# Shaping a nanobody against a YlxR domain-containing protein

A site built from helices and loops offers a binder a mixture of oily side chains, charges and exposed backbone. The chemical problem is to cover the oily parts without crowding them or leaving polar groups buried and unpaired. Here the site belongs to a YlxR domain-containing protein from Arcanobacterium.

Target sequence: MNMAGFRDRIMVRTCIGCRDKACRNELLRVVACNDGTVYPDPQASMQGRGAWIHPCSKCVAQAVKTSQFARAFKRPIANTGAVVAYVSDFVRSAQLCANNPMKAGREPMGTR

Starting nanobody: EVQLVESGGGLVQAGGSLRLSCVASGIITDSNEMAWYRQPPGNERDWVATIHGRLILYADSVKGRFTVSRDNAKNTLYLQMNSLEPEDTATYYCWDRNRKIWGQGTLVTVSS

Backbone model:
């Protein structure tokens, strides 16, 4: 057996919203700046301590409601707006027909 | 003038596998949010999967069976489709959200 089991363990992270474990490619990395602003890091390339969250409205809302960003970064958090906005746009794009869908390609290839 | 061209569609028996390619005529990078959609005959276009950076999300109907990957050196997005069922029969489209462009599609027919 190759190192597949080992690689799976290093690729697993805990969502700060729901506390469930998931593969890190299913989670959005977020990073806090010194001014207390949290940014989305979908490329996982920003310097500093990261936290991980499901890119879904439920997990982001839970993390905001229960102050999980401040807990994860061990510092006061003043602004999570960029993460909320990113997840909102990502969920809309990914699901299209969820709560308020914008149809992908708007039936045939044209759009109105 | 970036175009997306899908290929790899065809006729396959249920339980089989196909790998679709989406080749971009311009540079795509990890900052490009790319997606796969499919349109079954006579139906609306459905979201299949999205990749942005290292973040990947799948529709529930394909999770565990389909895998998205990207090769930025080849400007290519892939969709590996395993355990195909007749309900997966559709024209598959590649979508670049940043550029708001669709490919022309590749037909996948899954026979029982």
């Amino acid at each position: 057996m190759n190192m597949a089991g080992f690689r799976d363990r290093i690729m697993v992270r805990t969502c700060i919203g729901c506390r469930d474990k998931a593969c890190r490619n299913e989670l959005l990395r977020v990073v806090a700046c010194n001014d207390g602003t949290v940014y989305p890091d979908p490329q996982a390339s920003m310097q500093g301590r990261g936290a991980w969250i499901h890119p879904c409205s439920k997990c982001v809302a839970q993390a905001v409601k229960t102050s999980q960003f401040a807990r994860a970064f061990k510092r006061p958090i003043a602004n999570t707006g960029a993460v909320v906005a990113y997840v909102s746009d990502f969920v809309r794009s990914a699901q299209l027909c969820a709560n308020n869908p914008m149809k992908a390609g708007r039936e045939p290839m044209g759009t109105r | 003038e970036v175009q997306l061209v899908e290929s790899g569609g065809g006729l396959v028996q249920a339980g089989g596998s196909l790998r679709l390619s989406c080749v971009a005529s311009g540079i795509i990078t990890d900052s490009n949010e790319m997606a796969w959609y499919r349109q079954p005959p006579g139906n609306e276009r459905d979201w299949v999967a999205t990749i942005h950076g290292r973040l990947i999300l799948y529709a529930d109907s394909v999770k565990g069976r389909f895998t998205v990957s990207r090769d930025n050196a080849k400007n290519t997005l892939y969709l590996q489709m395993n355990s195909l069922e007749p309900e997966d029969t559709a024209t598959y489209y590649c979508w670049d959200r940043n550029r708001k462009i669709w490919g022309q599609g590749t037909l996948v027919t899954v026979s029982s």

All structures, and the effect of every replacement, are computed predictions rather than measurements. Numbering is sequential along each chain and follows no antibody scheme, and the CDRs are the nanobody's variable loops. Each step is compared with the parent, the best design so far.

## Step 1: L57G + R97Y

The binder's Leu57, in CDR2, rests on target Phe90, and Arg97, in CDR3, hydrogen-bonds to target Ser93. Does L57G + R97Y improve or worsen predicted binding?

It worsens it greatly, and the parent stays. No reliable pose emerges. Losing either the oily contact or the hydrogen bond could be responsible.

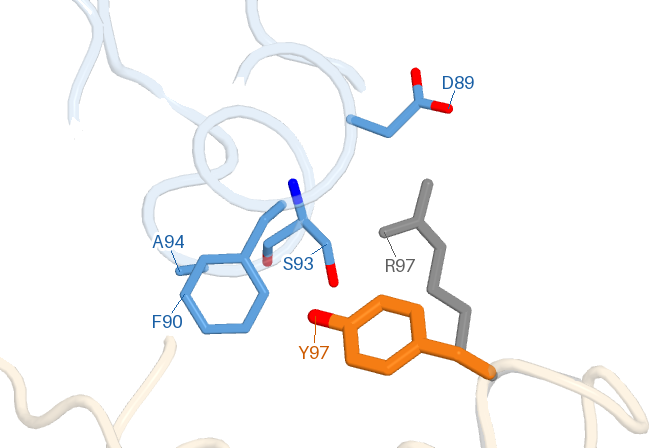
R97Y overlaid on the parent's pose near target Asp89, Phe90 and Ser93, with the old side chain gray, the new one orange and target residues blue. The close-ups each come from a single predicted structure, whose polar contacts are dashed; the description keeps to bonds found in a majority of the models.

## Step 2: G53S

The binder's Gly53, in CDR2, grazes target Pro42 and Gln43. Would G53S make the binder better?

Probably not; it looks far worse and is dropped. The binder cannot be placed confidently, so contacts offer no explanation. Glycine may allow a loop shape that serine disfavors.

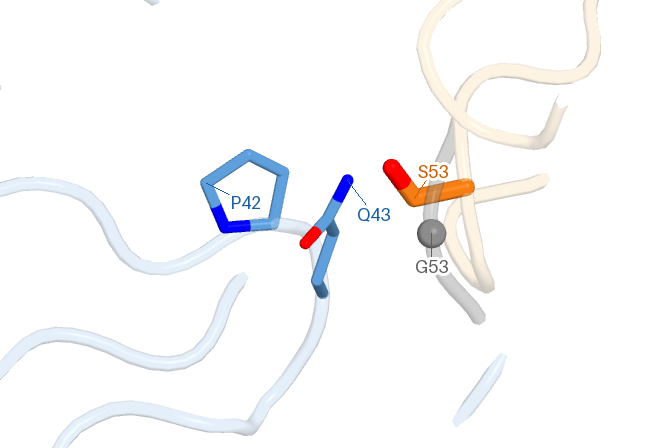
G53S beside target Pro42 and Gln43.

## Step 3: L55P + L57S

In CDR2, binder Leu55 nestles among target Glu26, Leu27, Pro55 and Phe90, while binder Leu57 also meets Phe90. Is L55P + L57S a favorable change?

No, it is predicted to be highly unfavorable, and the parent stays. The pose is uncertain. Proline restricts the backbone and serine removes hydrophobic surface, so either could disrupt the fit.

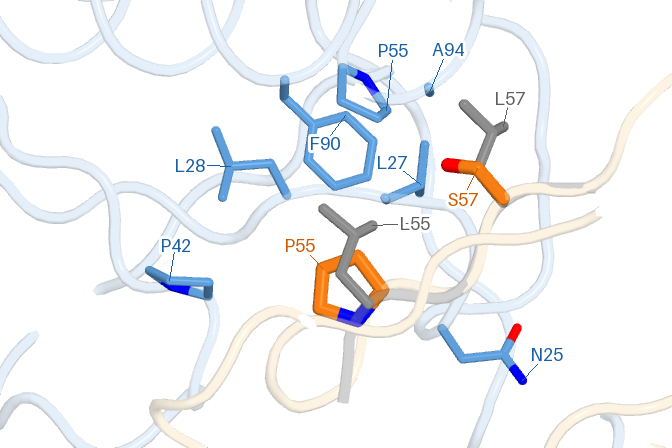
L55P + L57S overlaid on the parent's pose near target Leu27, Pro55 and Phe90.

## Step 4: E33M + R97K

Binder Glu33, in CDR1, scarcely reaches target Phe90 and Ser93, and binder Arg97 hydrogen-bonds to that serine. Does E33M + R97K strengthen or weaken predicted binding?

It strengthens it, and this design becomes the parent. Met33 lies against target Phe90, while Lys97 touches target Ser93 and forms a salt bridge with target Asp89. Both the hydrophobic contact and the charge pair plausibly help, but their shares cannot be separated.

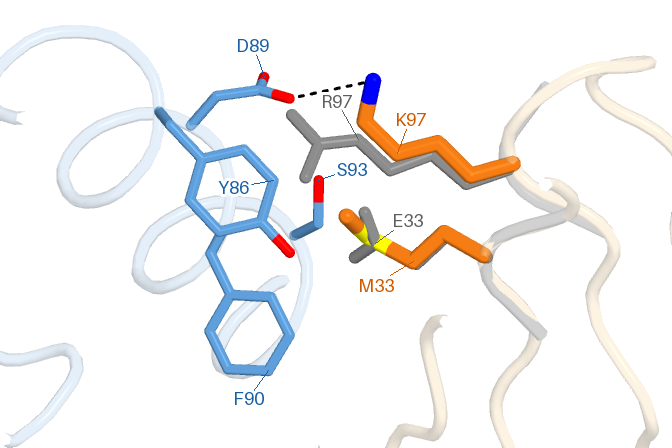
E33M + R97K near target Asp89, Phe90 and Ser93, with the old binder overlaid on the new pose.

## Step 5: T50R + L55I + I56R

In the binder's CDR2, Thr50 touches target Phe90, Leu55 fills a pocket of target Glu26, Leu27, Leu28, Pro55 and Phe90, and Ile56 shares a backbone hydrogen bond with target Asn25. Would T50R + L55I + I56R make a better binder?

Probably not; it looks much worse and is discarded. No dependable pose is found. Long, charged arginines may be hard to accommodate beside an oily patch, though the cause is not isolated.

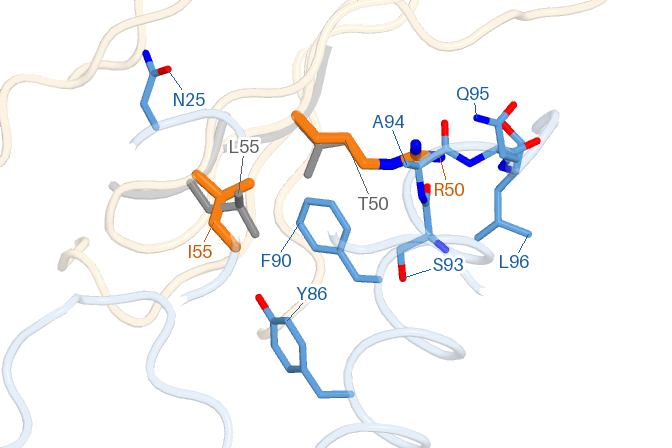
T50R + L55I overlaid on the parent's pose near target Asn25, Tyr86 and Phe90.

## Step 6: R54Y

Binder Arg54, in CDR2, sits near the like charge of target Arg24, touches target Gln43 and Ala44, and bonds backbone to backbone with target Pro42. Is R54Y favorable for binding?

It is predicted to be neutral, so the parent stays. In a shifted pose, Tyr54 keeps the backbone bond, touches target Asn25, Pro42, Gln43, Ala44 and Trp52, and hydrogen-bonds to the backbone of target Leu27 and Arg29. Why these richer contacts bring no gain is unclear.

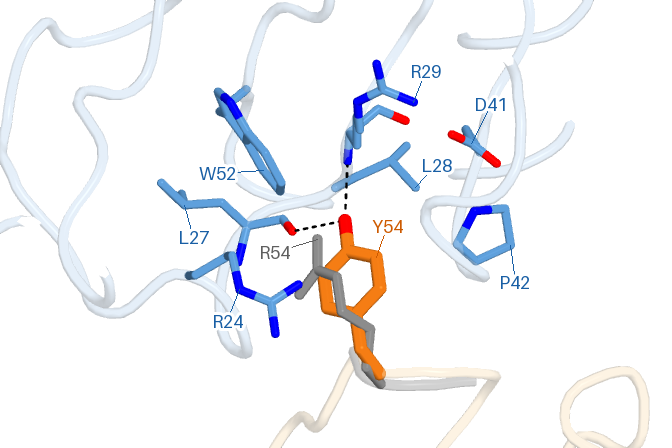
R54Y among target Arg24, Leu27, Arg29, Pro42 and Trp52.

## Step 7: L55I

Binder Leu55 contacts target Glu26, Leu27, Leu28, Pro55 and Phe90. Does L55I alone improve or worsen modelled binding?

It worsens it, and leucine stays. Ile55 keeps target Leu28 and Phe90 and reaches Pro42, but loses the rest of the pocket. The two side chains are equal in size, so branching next to the backbone probably fits less well.

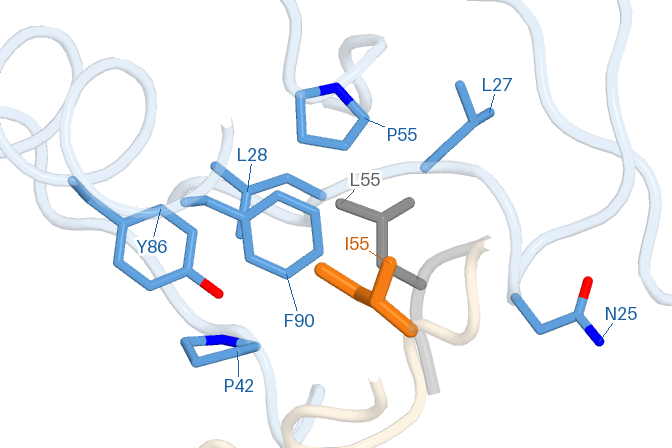
L55I among target Leu27, Leu28, Pro42, Pro55 and Phe90.

## Step 8: T50S

Binder Thr50 leans on target Phe90. Would T50S improve the binder?

Probably not; it looks unchanged, and the parent stays. Ser50 still touches the ring, suggesting that threonine's methyl group adds little in this pose.

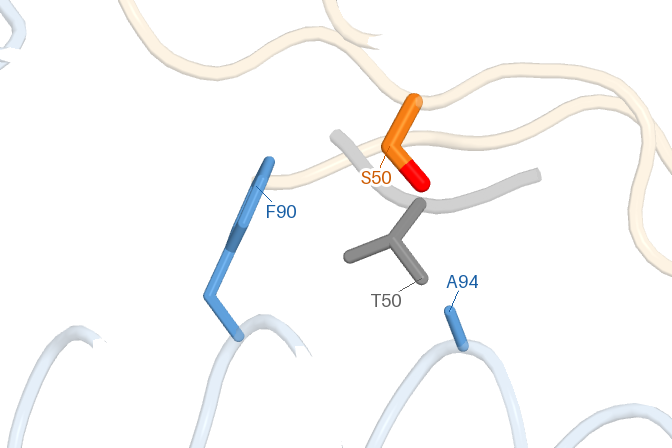
T50S beside target Phe90 and Ala94.

## Step 9: G53Y + I56T

Binder Gly53 only brushes target Pro42 and Gln43, and binder Ile56 pairs its backbone with that of target Asn25. Is G53Y + I56T a favorable change?

No, the prediction is unfavorable, and the parent stays. Tyr53 now lies against target Pro42 and Gln43, and Thr56 keeps the backbone bond. However, the pose shifts and binder Arg54 loses its backbone bond to target Pro42, so the rearrangement may cost more than the ring gains.

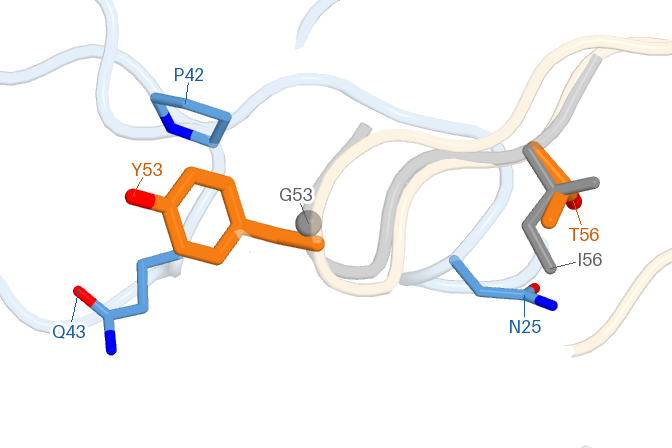
G53Y + I56T beside target Asn25, Pro42 and Gln43.

## Step 10: G53Y + I56T + L57A

Binder Gly53 skims target Pro42 and Gln43, binder Ile56 bonds to target Asn25, and binder Leu57 rests on target Phe90. Does G53Y + I56T + L57A help or harm predicted binding?

It helps, and all three replacements enter the parent. Tyr53 and Thr56 make the contacts seen in step 9, Arg54 again loses its backbone bond, and Ala57 still touches target Phe90. In the shifted pose, binder Thr50 gains a hydrogen bond to the Phe90 backbone, binder Met33 reaches target Asp89, and framework Trp47 trades target Ala94 for Val91.

Only L57A separates this design from that of step 9, so it makes the difference in this setting. The smaller side chain probably gives the binder room to settle.

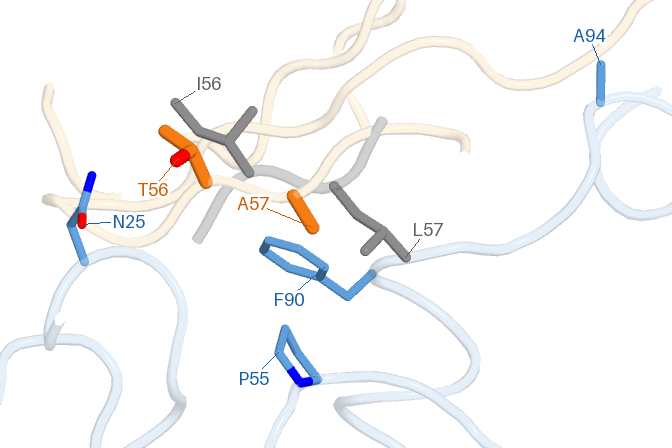
I56T + L57A near target Asn25, Pro55 and Phe90.

## Step 11: Y53G

Binder Tyr53 covers target Pro42 and Gln43. Would the reversal Y53G make the binder better?

Probably not; it looks far worse, and tyrosine stays. The pose moves and Gly53 hardly reaches target Gln43, although the backbone of binder Asp30 gains a hydrogen bond to that residue. With steps 9 and 10, this suggests that Tyr53 and the nearby replacements depend on each other.

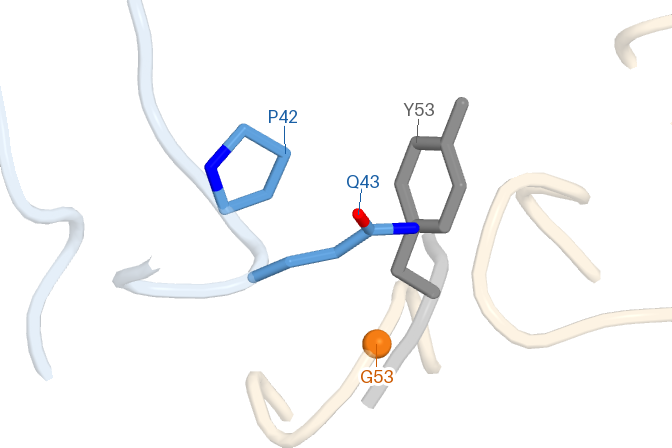
Y53G beside target Pro42 and Gln43.

## Step 12: M33L + L55I + T56I

Binder Met33 spans target Tyr86, Asp89 and Phe90. Binder Leu55 fills its pocket, now including target Tyr86, and binder Thr56 bonds to target Asn25. Is M33L + L55I + T56I favorable?

It is predicted to be neither favorable nor harmful, and the parent stays. The pose shifts: Leu33 touches only target Phe90, Ile55 meets target Leu27, Leu28, Pro42 and Phe90, and Ile56 keeps the backbone bond. The different pose or the accompanying replacements may offset the cost of isoleucine seen in step 7.

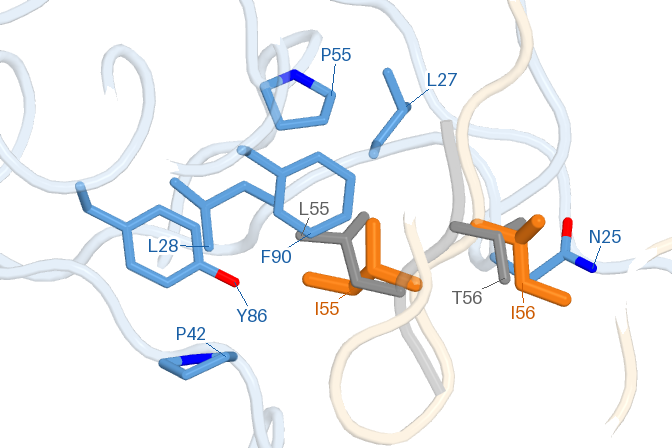
L55I + T56I near target Asn25, Leu27, Leu28, Pro42 and Phe90.

## Step 13: Y53L + L55T

Binder Tyr53 lies on target Pro42 and Gln43, and binder Leu55 occupies the pocket beside target Phe90. Does Y53L + L55T improve or worsen computed binding?

It worsens it sharply, and the pair is dropped. No trustworthy pose remains. Losing the ring, putting a small polar residue in an oily pocket, or both could account for this.

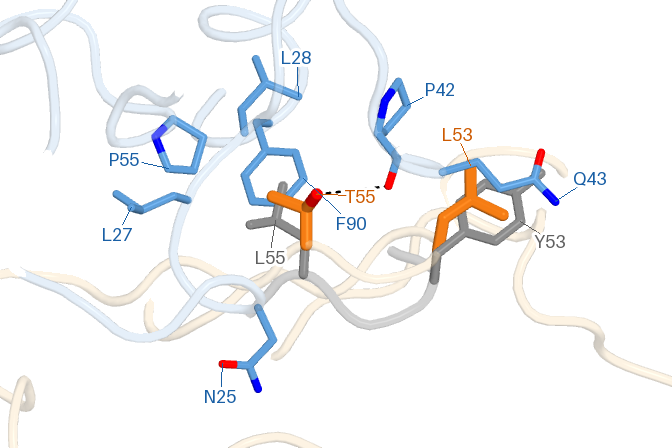
Y53L + L55T overlaid on the parent's pose near target Leu28, Pro42, Gln43 and Phe90.

## Step 14: Y53E

Binder Tyr53 presents an aromatic side chain to target Pro42 and Gln43. Would Y53E give a better binder?

Probably not; it looks much worse, and the parent stays. Glu53 touches the same residues in a shifted pose, so the contacts alone do not explain the loss. A carboxylate is costly to strip of water and probably suits proline less well than a ring does.

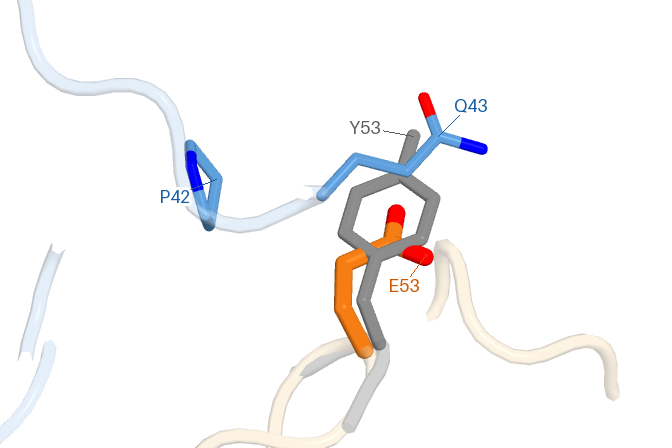
Y53E beside target Pro42 and Gln43.

## Step 15: H52L + L55R + T56N

Binder His52, in CDR2, touches target Pro42, Tyr86 and Phe90 and hydrogen-bonds to that tyrosine. Binder Leu55 fills the pocket, and binder Thr56 pairs with the backbone of target Asn25. Is H52L + L55R + T56N favorable?

No, it is predicted to be very unfavorable and is discarded. The binder finds no convincing placement. A charge in the pocket and the loss of histidine's hydrogen bond are both plausible causes.

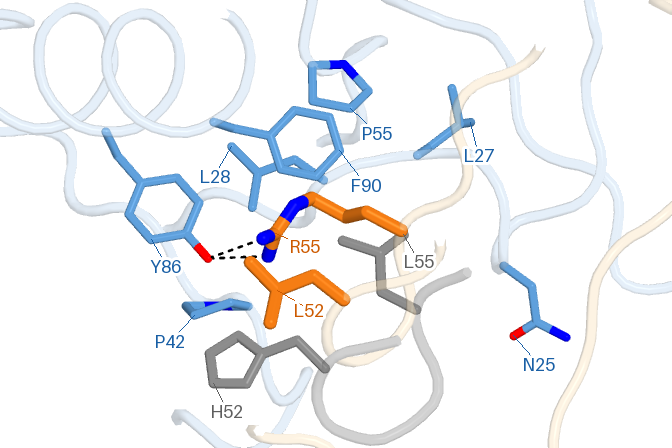
H52L + L55R overlaid on the parent's pose near target Leu28, Pro42, Tyr86 and Phe90.

## Step 16: T50S

Binder Thr50 now both touches target Phe90 and hydrogen-bonds to its backbone. Does T50S improve or worsen predicted binding in this parent?

It improves it, and Ser50 is carried forward. Both interactions persist, so no new contact explains the gain. This replacement is neutral in step 8, where the hydrogen bond is absent; perhaps shedding the methyl helps only once the hydroxyl engages the target.

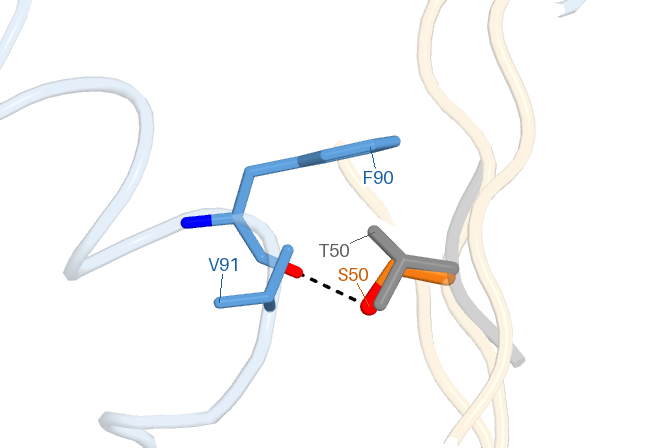
T50S beside target Phe90 and Val91.

## Step 17: M33L + R54V

Binder Met33 stretches across target Tyr86, Asp89 and Phe90, and binder Arg54 now rests on target Asn25. Would M33L + R54V make the binder better?

Probably not; it looks worse, and the parent stays. The pose shifts, Leu33 keeps only target Phe90, and Val54 just grazes target Asn25. Reduced packing may be the cause, though M33L also appears in the neutral step 12 and neither replacement is isolated.

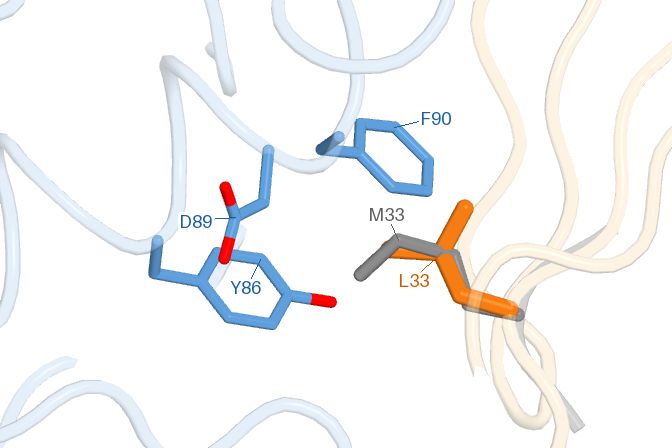
M33L beside target Tyr86, Asp89 and Phe90.

## Step 18: R54L + K97R

Binder Arg54 touches target Asn25, and binder Lys97 lies against target Asp89 in a salt bridge. Is R54L + K97R a favorable change?

The prediction is neutral, and the parent stays. Leu54 scarcely meets target Asn25, while Arg97 preserves the salt bridge. Either positive side chain seems able to serve at position 97 in this setting.

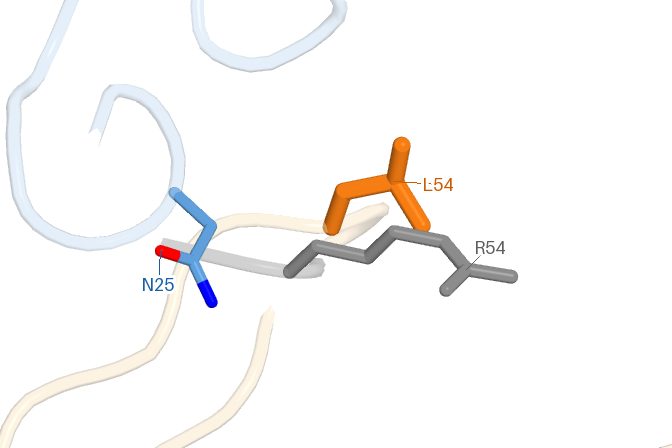
R54L beside target Asn25.

## The resulting design

The best design comes from step 16 and carries E33M + T50S + G53Y + I56T + L57A + R97K. It is predicted to bind far better than the starting nanobody, with a confidently modelled interface.

Final sequence: EVQLVESGGGLVQAGGSLRLSCVASGIITDSNMMAWYRQPPGNERDWVASIHYRLTAYADSVKGRFTVSRDNAKNTLYLQMNSLEPEDTATYYCWDKNRKIWGQGTLVTVSS

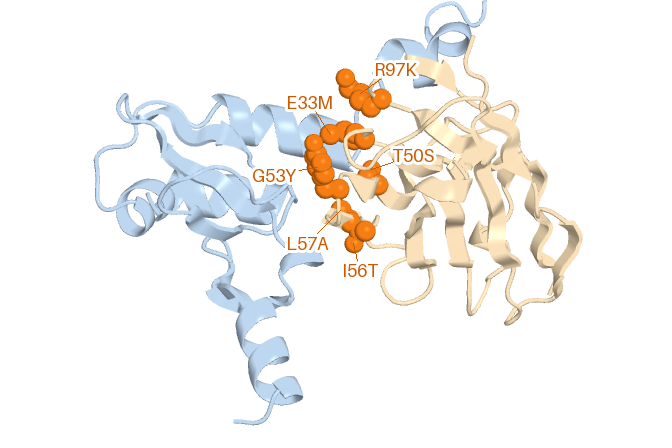
The whole final complex, with the target pale blue, the binder pale orange and side chains that differ from the start as orange spheres.

## What this target wants from a binder

The predictions favor surrounding target Phe90 with uncharged side chains of suitable size. On the binder, these are methionine at 33, a small hydroxyl at 50 that reaches the target's backbone, histidine at 52 bonded to target Tyr86, leucine in the pocket at 55, and alanine at 57. That alanine is favored in company with Tyr53, which covers target Pro42 and Gln43.

Around this core, a positive residue at binder position 97 pairs with target Asp89. Position 56 holds target Asn25 through its backbone with either threonine or isoleucine, and position 54 tolerates some variety. Framework Tyr37, Glu44, Trp47 and Trp102 contact the target between Val91 and Asn100, though their importance is untested.

The predictions disfavor glutamate at binder position 53, and also glycine once Thr56 and Ala57 are present; serine there fares badly in the starting design. Every design with proline, threonine or arginine at 55 fares far worse, although each carries other replacements, and even isoleucine can carry a cost. Above all, the CDR2 positions are best judged together, because the predicted value of one side chain changes with its neighbors.